# Shaping a minibinder against Endonuclease VII

The target is Endonuclease VII from unclassified Kyanoviridae.

Target sequence, possibly one domain of the protein: MRVCNKCGETKEFKSFSPKGKRVDGSRKYSSHCKPCQAKVKKERYSPERKREKDLKSKYGITLNEYDDMLTRQNYKCAICGTDDTTFSNGKRFHVDHCHTTGKVRGLLCGKCNVALGHIGDNIDTLSRMINYLNDNHTDPLQTSGNY

Starting binder: SRERRLRLLERLFERAKKVKDPETRRRRLEVIGRLAIALQADPRLYRRAARLAREVAEALARQ

Structure prediction before any mutation:
């Protein structure tokens, strides 16, 4: 029999999680019974903790660093300046990172994130696209009869 | 939508109030306040946006 440190109830050892053995060979058990372990786990859940864990695992940044980038960008996409996140399921700007170094570069709307991804970070391709647009610009004041 | 943006600013305000570094906290509060003021232009959100802007200004004054 063992007393649960959370609920104060005396319960059989089967209501507690095994924790290995002590130096003297006696069994260790968790301080909380299994129902209380589940309650503590549920009470400790936080969307902010989950978000920070995801940011750290994927990008190596904290939620505070994410918020700092967002603040520096005035809550807008770093490329196009939109404040609309609807294309990104309406919730958040995407974290952009260099595929080669893994370094985080900034926060992007869904459209800019996808567009940059299609270019594959290829600056030469982007330069060619700029040149293509400049070379094929149609001036509204220009006419076909202007020989 | 603008309502979703206001709700997000409200959450960002709650996080910003918890920032320990005074300079970082001030910078974030200033941006949130500016964006909340801009949302006052929406008649559907005016009262909520004005309340957020006021609360941000009060938090800045207490620093």
């Amino acid at each position: 029999m063992r007393v649960c440190n959370k609920c104060g109830e005396t319960k059989e050892f089967k209501s507690f999680s095994p924790k290995g053995k002590r130096v003297d060979g006696s069994r260790k058990y968790s301080s909380h019974c299994k129902p209380c372990q589940a309650k503590v786990k549920k009470e400790r859940y936080s969307p902010e903790r989950k978000r920070e864990k995801d940011l750290k695992s994927k990008y190596g940044i904290t939620l505070n660093e994410y918020d700092d980038m967002l603040t520096r960008q005035n809550y807008k996409c770093a490329i196009c300046g939109t404040d609309d996140t609807t294309f990104s399921n309406g919730k958040r700007f995407h974290v952009d990172h260099c595929h080669t170094t893994g370094k985080v570069r900034g926060l992007l709307c869904g459209k800019c994130n996808v567009a940059l991804g299609h270019i594959g970070d290829n600056i030469d391709t982007l330069s060619r696209m700029i040149n293509y647009l400049n070379d094929n610009h149609t001036d509204p004041l220009q006419t076909s009869g202007n020989y | 939508s603008r309502e979703r943006r206001l709700r997000l600013l409200e959450r960002l305000f709650e996080r910003a109030k918890k920032v320990k570094d005074p300079e970082t906290r001030r910078r974030r509060l200033e941006v949130i306040g500016r964006l909340a003021i801009a949302l006052q232009a929406d008649p559907r959100l005016y009262r909520r946006a004005a309340r957020l802007a006021r609360e941000v200004a009060e938090a800045l004054a207490r620093q």

All structures and binding effects described here are computed, and only experiments could confirm them.

## Variant 1: R5->F and R28->M

The starting binder is the first template, the design to which mutations are applied. It has no reliable placement on the target, so its contacts are unknown. Binder R5, in helix 1, becomes phenylalanine, and R28, in helix 2, becomes methionine. Computed binding goes down. With hydrophobic groups in place of these charges, the placement remains too uncertain to explain the decline.

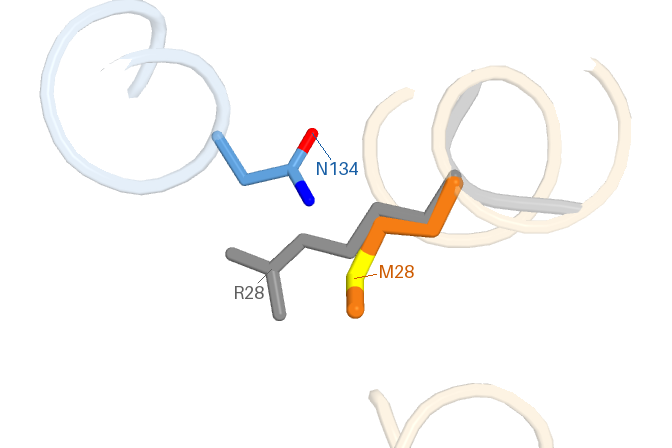
Binder R28->M near target N134, with the old binder laid onto the new pose; close-ups show old side chains in gray, new ones in orange and target residues in blue. Dashes in these pictures mark polar contacts in a single prediction; the text counts only contacts that most of the models share.

## Variant 2: R27->Y and R28->Q

Adjacent arginines in binder helix 2, neither with a known partner, become tyrosine and glutamine. This variant underperforms the template in silico. Both replacements can form hydrogen bonds, but no dependable binding mode emerges in which to examine them.

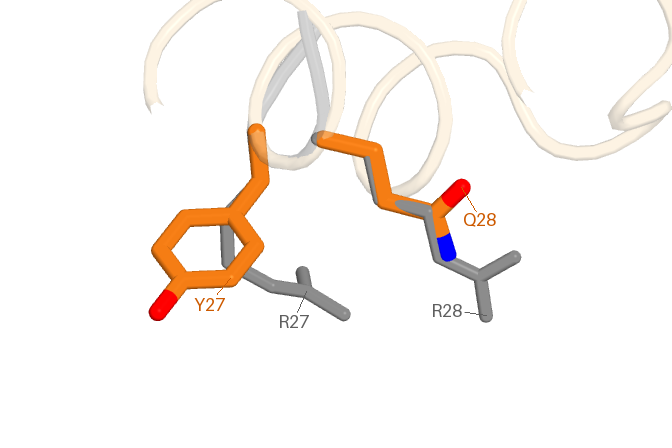
Binder R27->Y and R28->Q, with the old binder laid onto the new pose and no target residue near enough to draw.

## Variant 3: L12->I and R28->F

Binder L12, in helix 1, becomes its β-branched isomer, and R28 becomes aromatic. Neither has assignable contacts in the template. The result is a poorer predicted binder whose position is still unresolved, leaving the cause open.

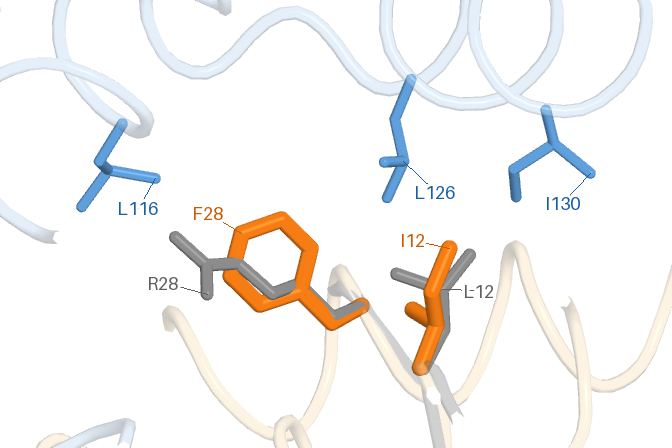
Binder L12->I and R28->F with target L116, L126 and I130, the old binder laid onto the new pose.

## Variant 4: T24->R

Early in binder helix 2, a threonine with no established contacts gives way to a long, cationic arginine. Computed binding is about the same. The added charge does not settle the binder on a site, and the starting design remains the template.

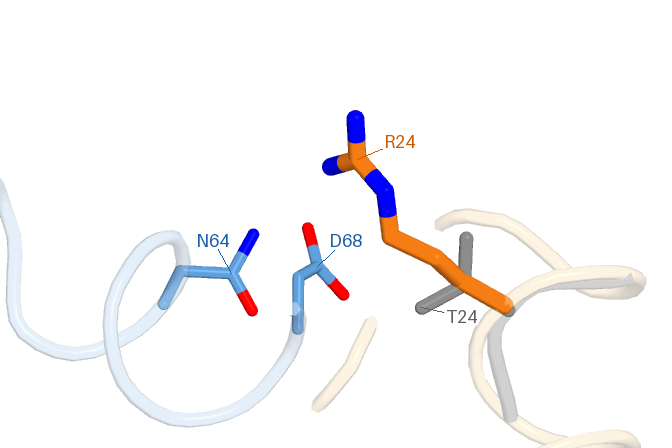
Binder T24->R with target N64 and D68.

## Variant 5: L35->N

Further along helix 2, binder L35, also without a defined partner, becomes a polar asparagine. Computed binding goes up sharply, and the binder now takes a well-defined position. N35 hydrogen-bonds to target N74 and rests against target Y75. An amide can make a directional bond that leucine cannot, which plausibly fixes the helix against this target loop. The variant becomes the template.

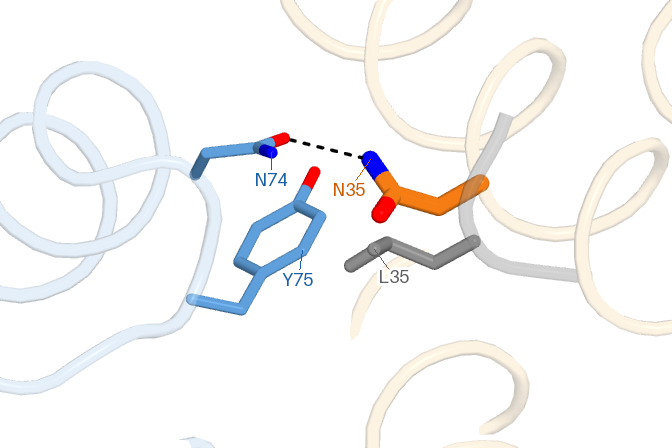
Binder L35->N with target N74 and Y75.

## Variant 6: S1->Y and I32->L

The binder's N-terminal S1, which grazes target D84, becomes tyrosine. In helix 2, I32, in marginal contact with target Y75, becomes leucine. The variant scores about level with the template and is not kept. Binder Y1 lies against target D83 and D84, and L32 against target Y75, while binder R4 loses its hydrogen bond to the backbone of target G90. These gains and losses may offset each other.

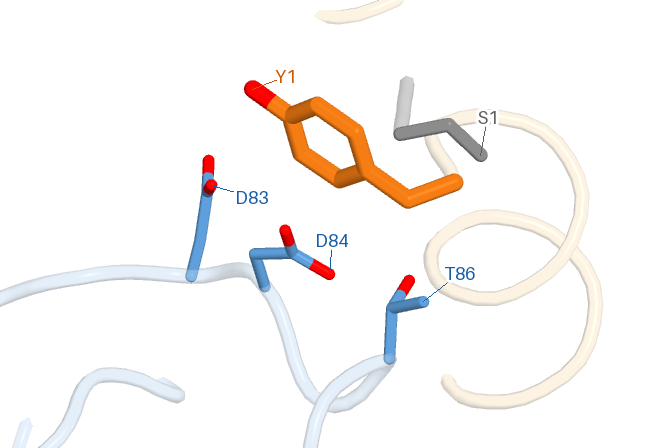
Binder S1->Y with target D83, D84 and T86.

## Variant 7: R4->Y and R5->L

Two arginines in binder helix 1 become tyrosine and leucine. In the template, R4 contacts target T86 and G90, bonding to the latter's backbone. Binder R5 hydrogen-bonds to the backbone of target N74 and Y75, lies along Y75 and D83, and forms a salt bridge with D83.

The variant is a much poorer predicted binder, and its placement becomes uncertain. Leucine's side chain can reproduce none of the polar contacts of R5, a likely cause, although the two mutations are not separated here.

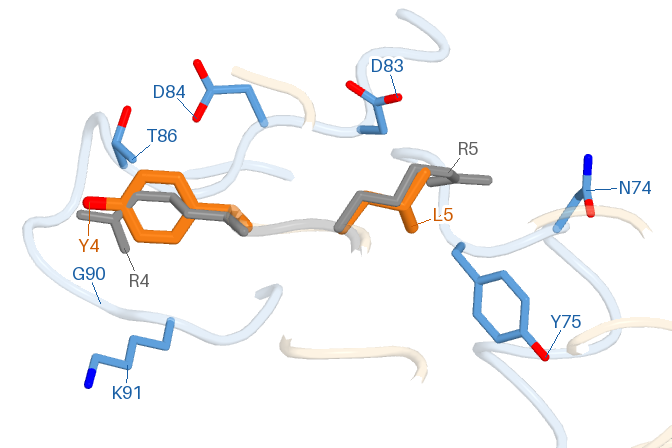
Binder R4->Y and R5->L with target N74, Y75, D83, D84, T86, G90 and K91.

## Variant 8: R27->T and R34->K

In binder helix 2, R27 has no persistent target contact and becomes threonine, while R34 only brushes target N74 and becomes lysine. Computed binding is essentially unchanged, and the template stays. T27 just reaches target T71, K34 finds no lasting partner, and binder R4 again loses its bond to target G90. Both mutated positions appear peripheral, which would explain their tolerance.

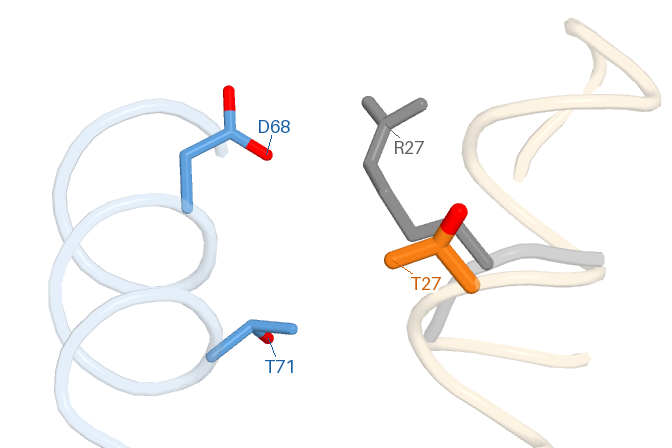
Binder R27->T with target D68 and T71.

## Variant 9: R28->H

Binder R28 faces a target helix, where it hydrogen-bonds to the side chain and backbone of N64, leans on D67, and forms salt bridges with D67 and D68. With histidine in its place, the variant scores far below the template. No reliable binding mode remains. Histidine is shorter and mostly neutral, so it probably can neither span these partners nor complement their charge.

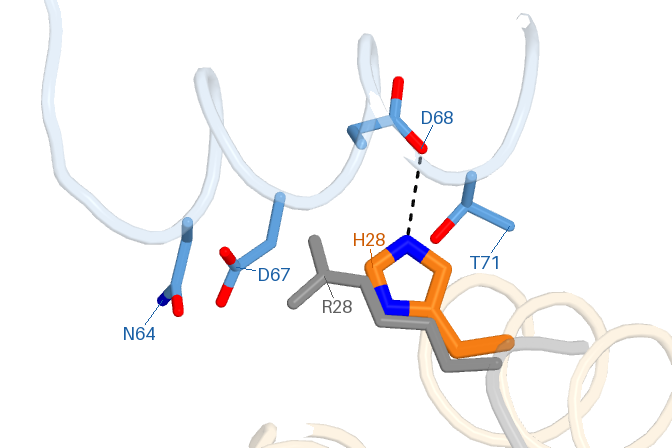
Binder R28->H with target N64, D67, D68 and T71.

## Variant 10: R5->Y

Tyrosine replaces binder R5, which links the backbone of target N74 and Y75 to target D83. Computed binding goes down. Y5 keeps the packing and the bond to the Y75 backbone, but lacks the N74 bond and the salt bridge.

Elsewhere, binder R11 bonds to the backbone of target K91, binder I32 meets target Y75, and binder N35 trades its Y75 packing for a bond to target K76. Binder R4 loses its bond to target G90. The new contacts apparently do not compensate for a guanidinium group that can engage several acceptors at once.

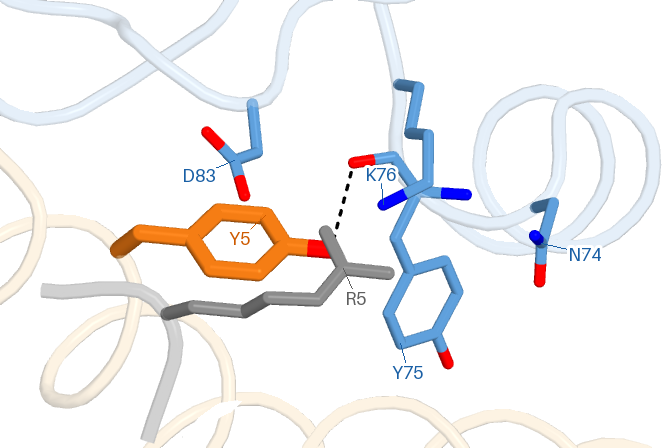
Binder R5->Y with target N74, Y75, K76 and D83.

## Variant 11: V31->T

Binder V31, in helix 2, sits against target T71 and Y75. Threonine keeps its branched shape while exchanging a methyl for a hydroxyl. The variant outperforms the template in silico and replaces it, carrying N35 along. T31 touches the same residues, so the contacts do not explain the gain. A hydroxyl may simply suit this partly polar surface.

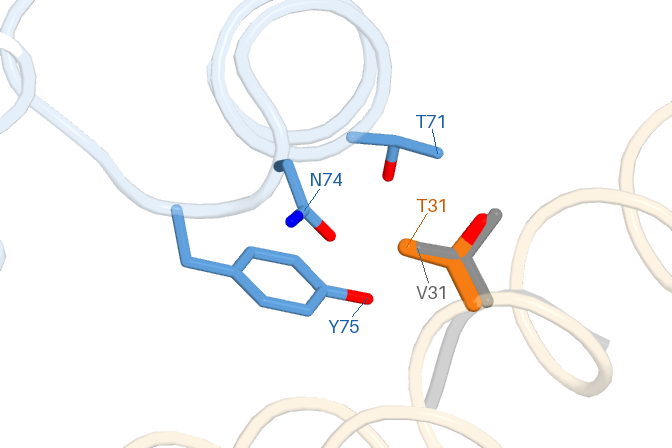
Binder V31->T with target T71, N74 and Y75.

## Variant 12: R15->H and K18->G

In binder helix 1, R15 rests on target E48 and L63 and pairs with target D67, while K18 has no lasting contact. They become histidine and glycine, respectively. Computed binding goes down steeply, and the binder no longer has a trustworthy position. Loss of the salt bridge could be responsible, as could a helix loosened by glycine, or both together.

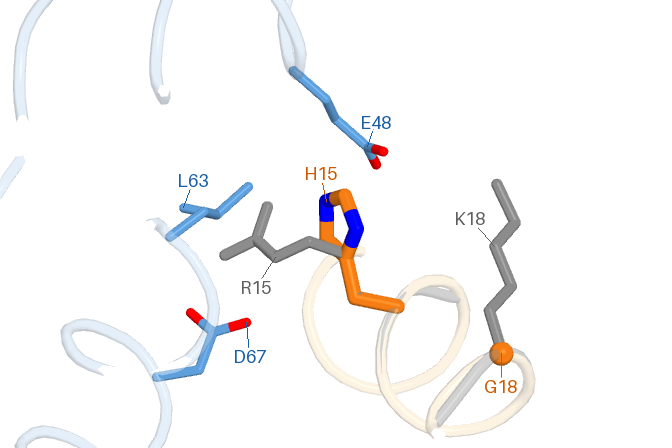
Binder R15->H and K18->G with target E48, L63 and D67, the variant laid onto the earlier design's pose.

## Variant 13: R4->P and I32->L

Binder R4, which in this template only skims target T86 and K91, becomes proline. Binder I32, whose backbone hydrogen-bonds to target Y75, becomes leucine. This is a better predicted binder, and both mutations pass into the template.

P4 lightly touches target T85 and G90. L32 keeps the backbone bond and adds packing against target Y75, and binder R2 gains a salt bridge with target D83. Proline is often tolerated in a helix's first turn, and leucine may fit the aromatic ring more closely. Neither can take sole credit, particularly as I32->L brings no net gain alongside S1->Y in variant 6.

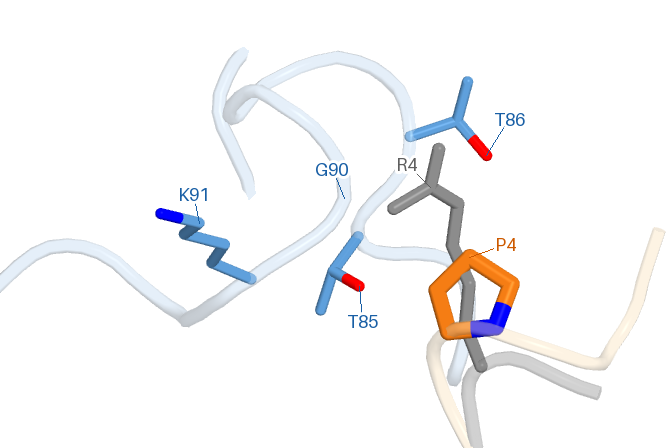
Binder R4->P with target T85, T86, G90 and K91.

## Variant 14: L8->M and L12->V

In binder helix 1, L8 makes glancing contact with target L70 and F93, and L12 lies against target L70 and Y75. They become methionine and valine. The variant scores above the template and takes its place.

M8 nestles against target Y75 and F93, while V12 retains the Y75 contact. Flexible methionine often fits aromatic rings well, and the smaller valine may leave it room, though their contributions are not isolated. Binder R5 now bonds to the backbone of target D83, giving up its salt bridge and its bond to target N74. The gain comes even though binder L32 loses its backbone bond and binder R11 approaches the like-charged target R92.

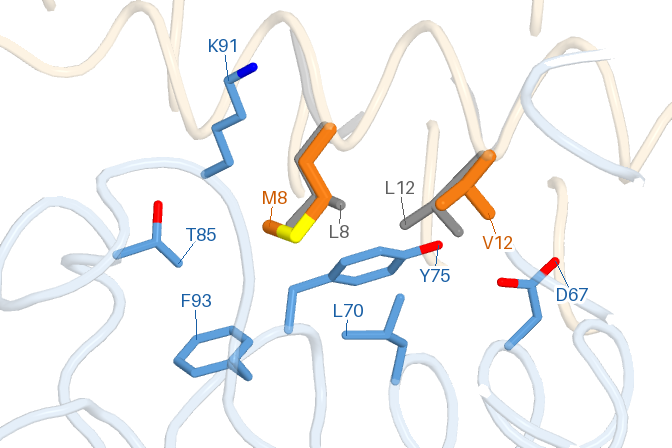
Binder L8->M and L12->V with target D67, L70, Y75, T85, K91 and F93.

## Variant 15: R2->Y and R5->Y

Tyrosines replace binder R2, salt-bridged to target D83, and binder R5, which lies along target Y75 and D83 and bonds to their backbones. In silico, the variant underperforms. Y2 touches and hydrogen-bonds to D83, while Y5 keeps the old contacts except the D83 backbone bond.

Binder M8 and N35 lose their packing against target Y75, although N35 gains a bond to target K76 and binder P4 settles on target G90. Losing the charge pairing and some coverage of Y75 probably outweighs these additions.

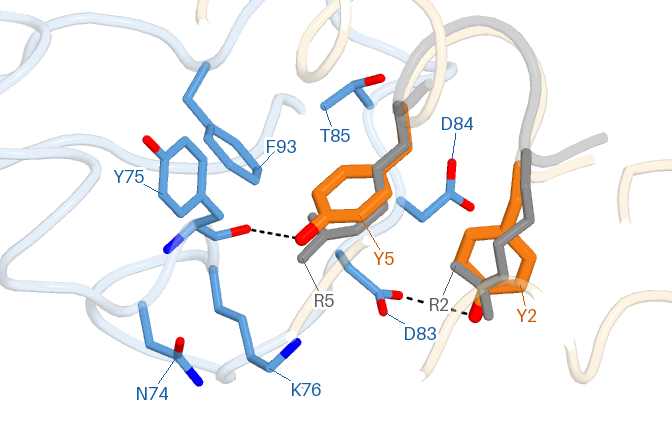
Binder R2->Y and R5->Y with target N74, Y75, K76, D83, D84, T85 and F93.

## Variant 16: R5->K and R15->K

Binder R5 holds target Y75 and D83, while binder R15 rests on target E48 and L63 and forms salt bridges with E48 and D67. Both become lysine, conserving charge. The variant scores far below the template.

K5 scarcely reaches target D83, and K15 switches to a hydrogen bond with target N64 and a salt bridge with D68. Binder M8 leaves target F93, binder V12 leaves target Y75, and binder R28 meets target T71. This shift suggests that charge alone is insufficient, and that at least one position depends on arginine's reach and flat array of hydrogen-bond donors.

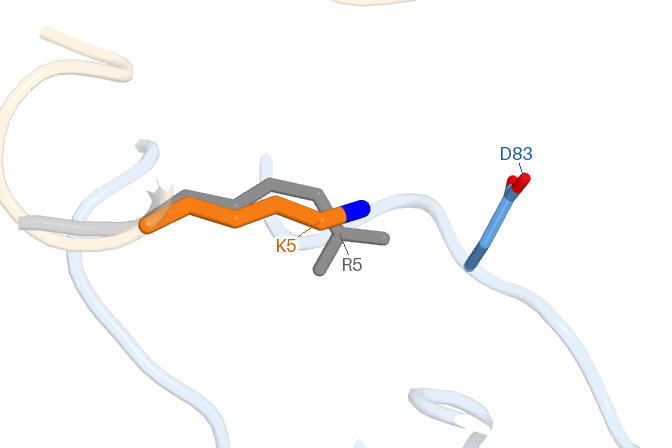
Binder R5->K with target D83, the old binder laid onto the new pose.

## Variant 17: R28->L

Leucine replaces binder R28, the hydrogen-bonding partner of target N64 and salt-bridge partner of target D67 and D68. The outcome is a far poorer predicted binder with no dependable placement. Leucine favors helices but offers this acidic patch neither charge nor side-chain donors. As with histidine, the lost polar network is the likely cause.

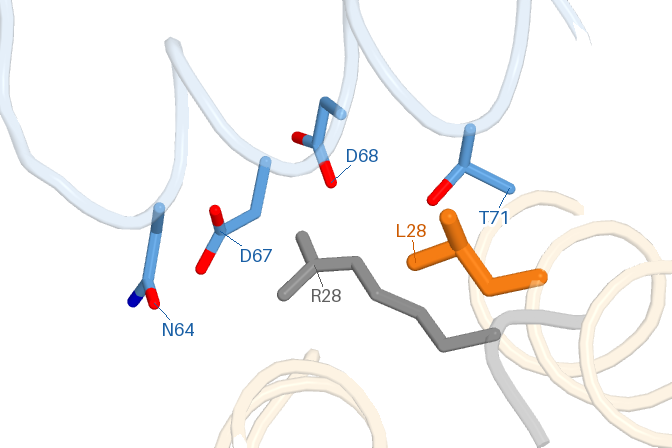
Binder R28->L with target N64, D67, D68 and T71.

## The resulting design

The best design is variant 14, which carries R4->P, L8->M, L12->V, V31->T, I32->L and L35->N. Its computed binding is far above that of the start, and its interface is predicted with confidence.

Final binder: SREPRLRMLERVFERAKKVKDPETRRRRLETLGRNAIALQADPRLYRRAARLAREVAEALARQ

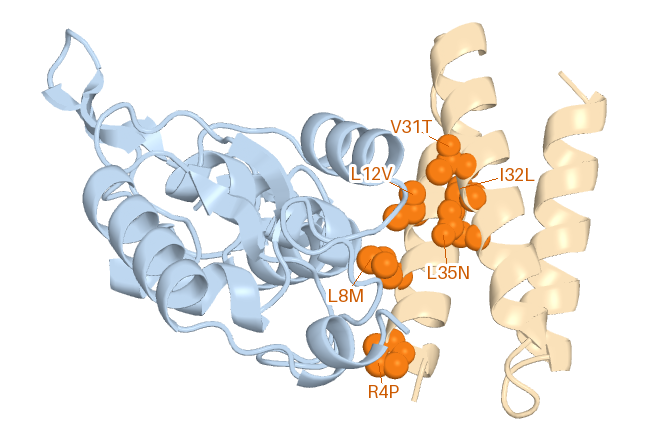
The whole final complex, with the target in pale blue, the binder in pale orange and side chains that differ from the start as orange spheres.

## What this target wants from a binder

The predictions favor close packing around target Y75, supplied by binder R5, M8, L9 and V12 from helix 1 and T31, L32 and N35 from helix 2. The clearest single gain comes from an amide at binder position 35 that bonds to target N74, and threonine is preferred to valine at 31. Methionine at 8, which also reaches target F93, valine at 12, leucine at 32 and proline at 4 are supported only as members of pairs.

Around this center, the predictions favor binder arginines: R28 for target N64, D67 and D68, R5 for the backbone of target Y75 and D83, and, on evidence from paired mutations, R15 for target E48 and D67. Binder R2 adds a salt bridge to target D83, while positions 1, 27 and 34 appear tolerant.

The modelled results argue against histidine or leucine at binder position 28, tyrosine at 5, and lysines at 5 and 15 together. Where an arginine joins several target groups, its shape and hydrogen bonding seem to matter along with its charge.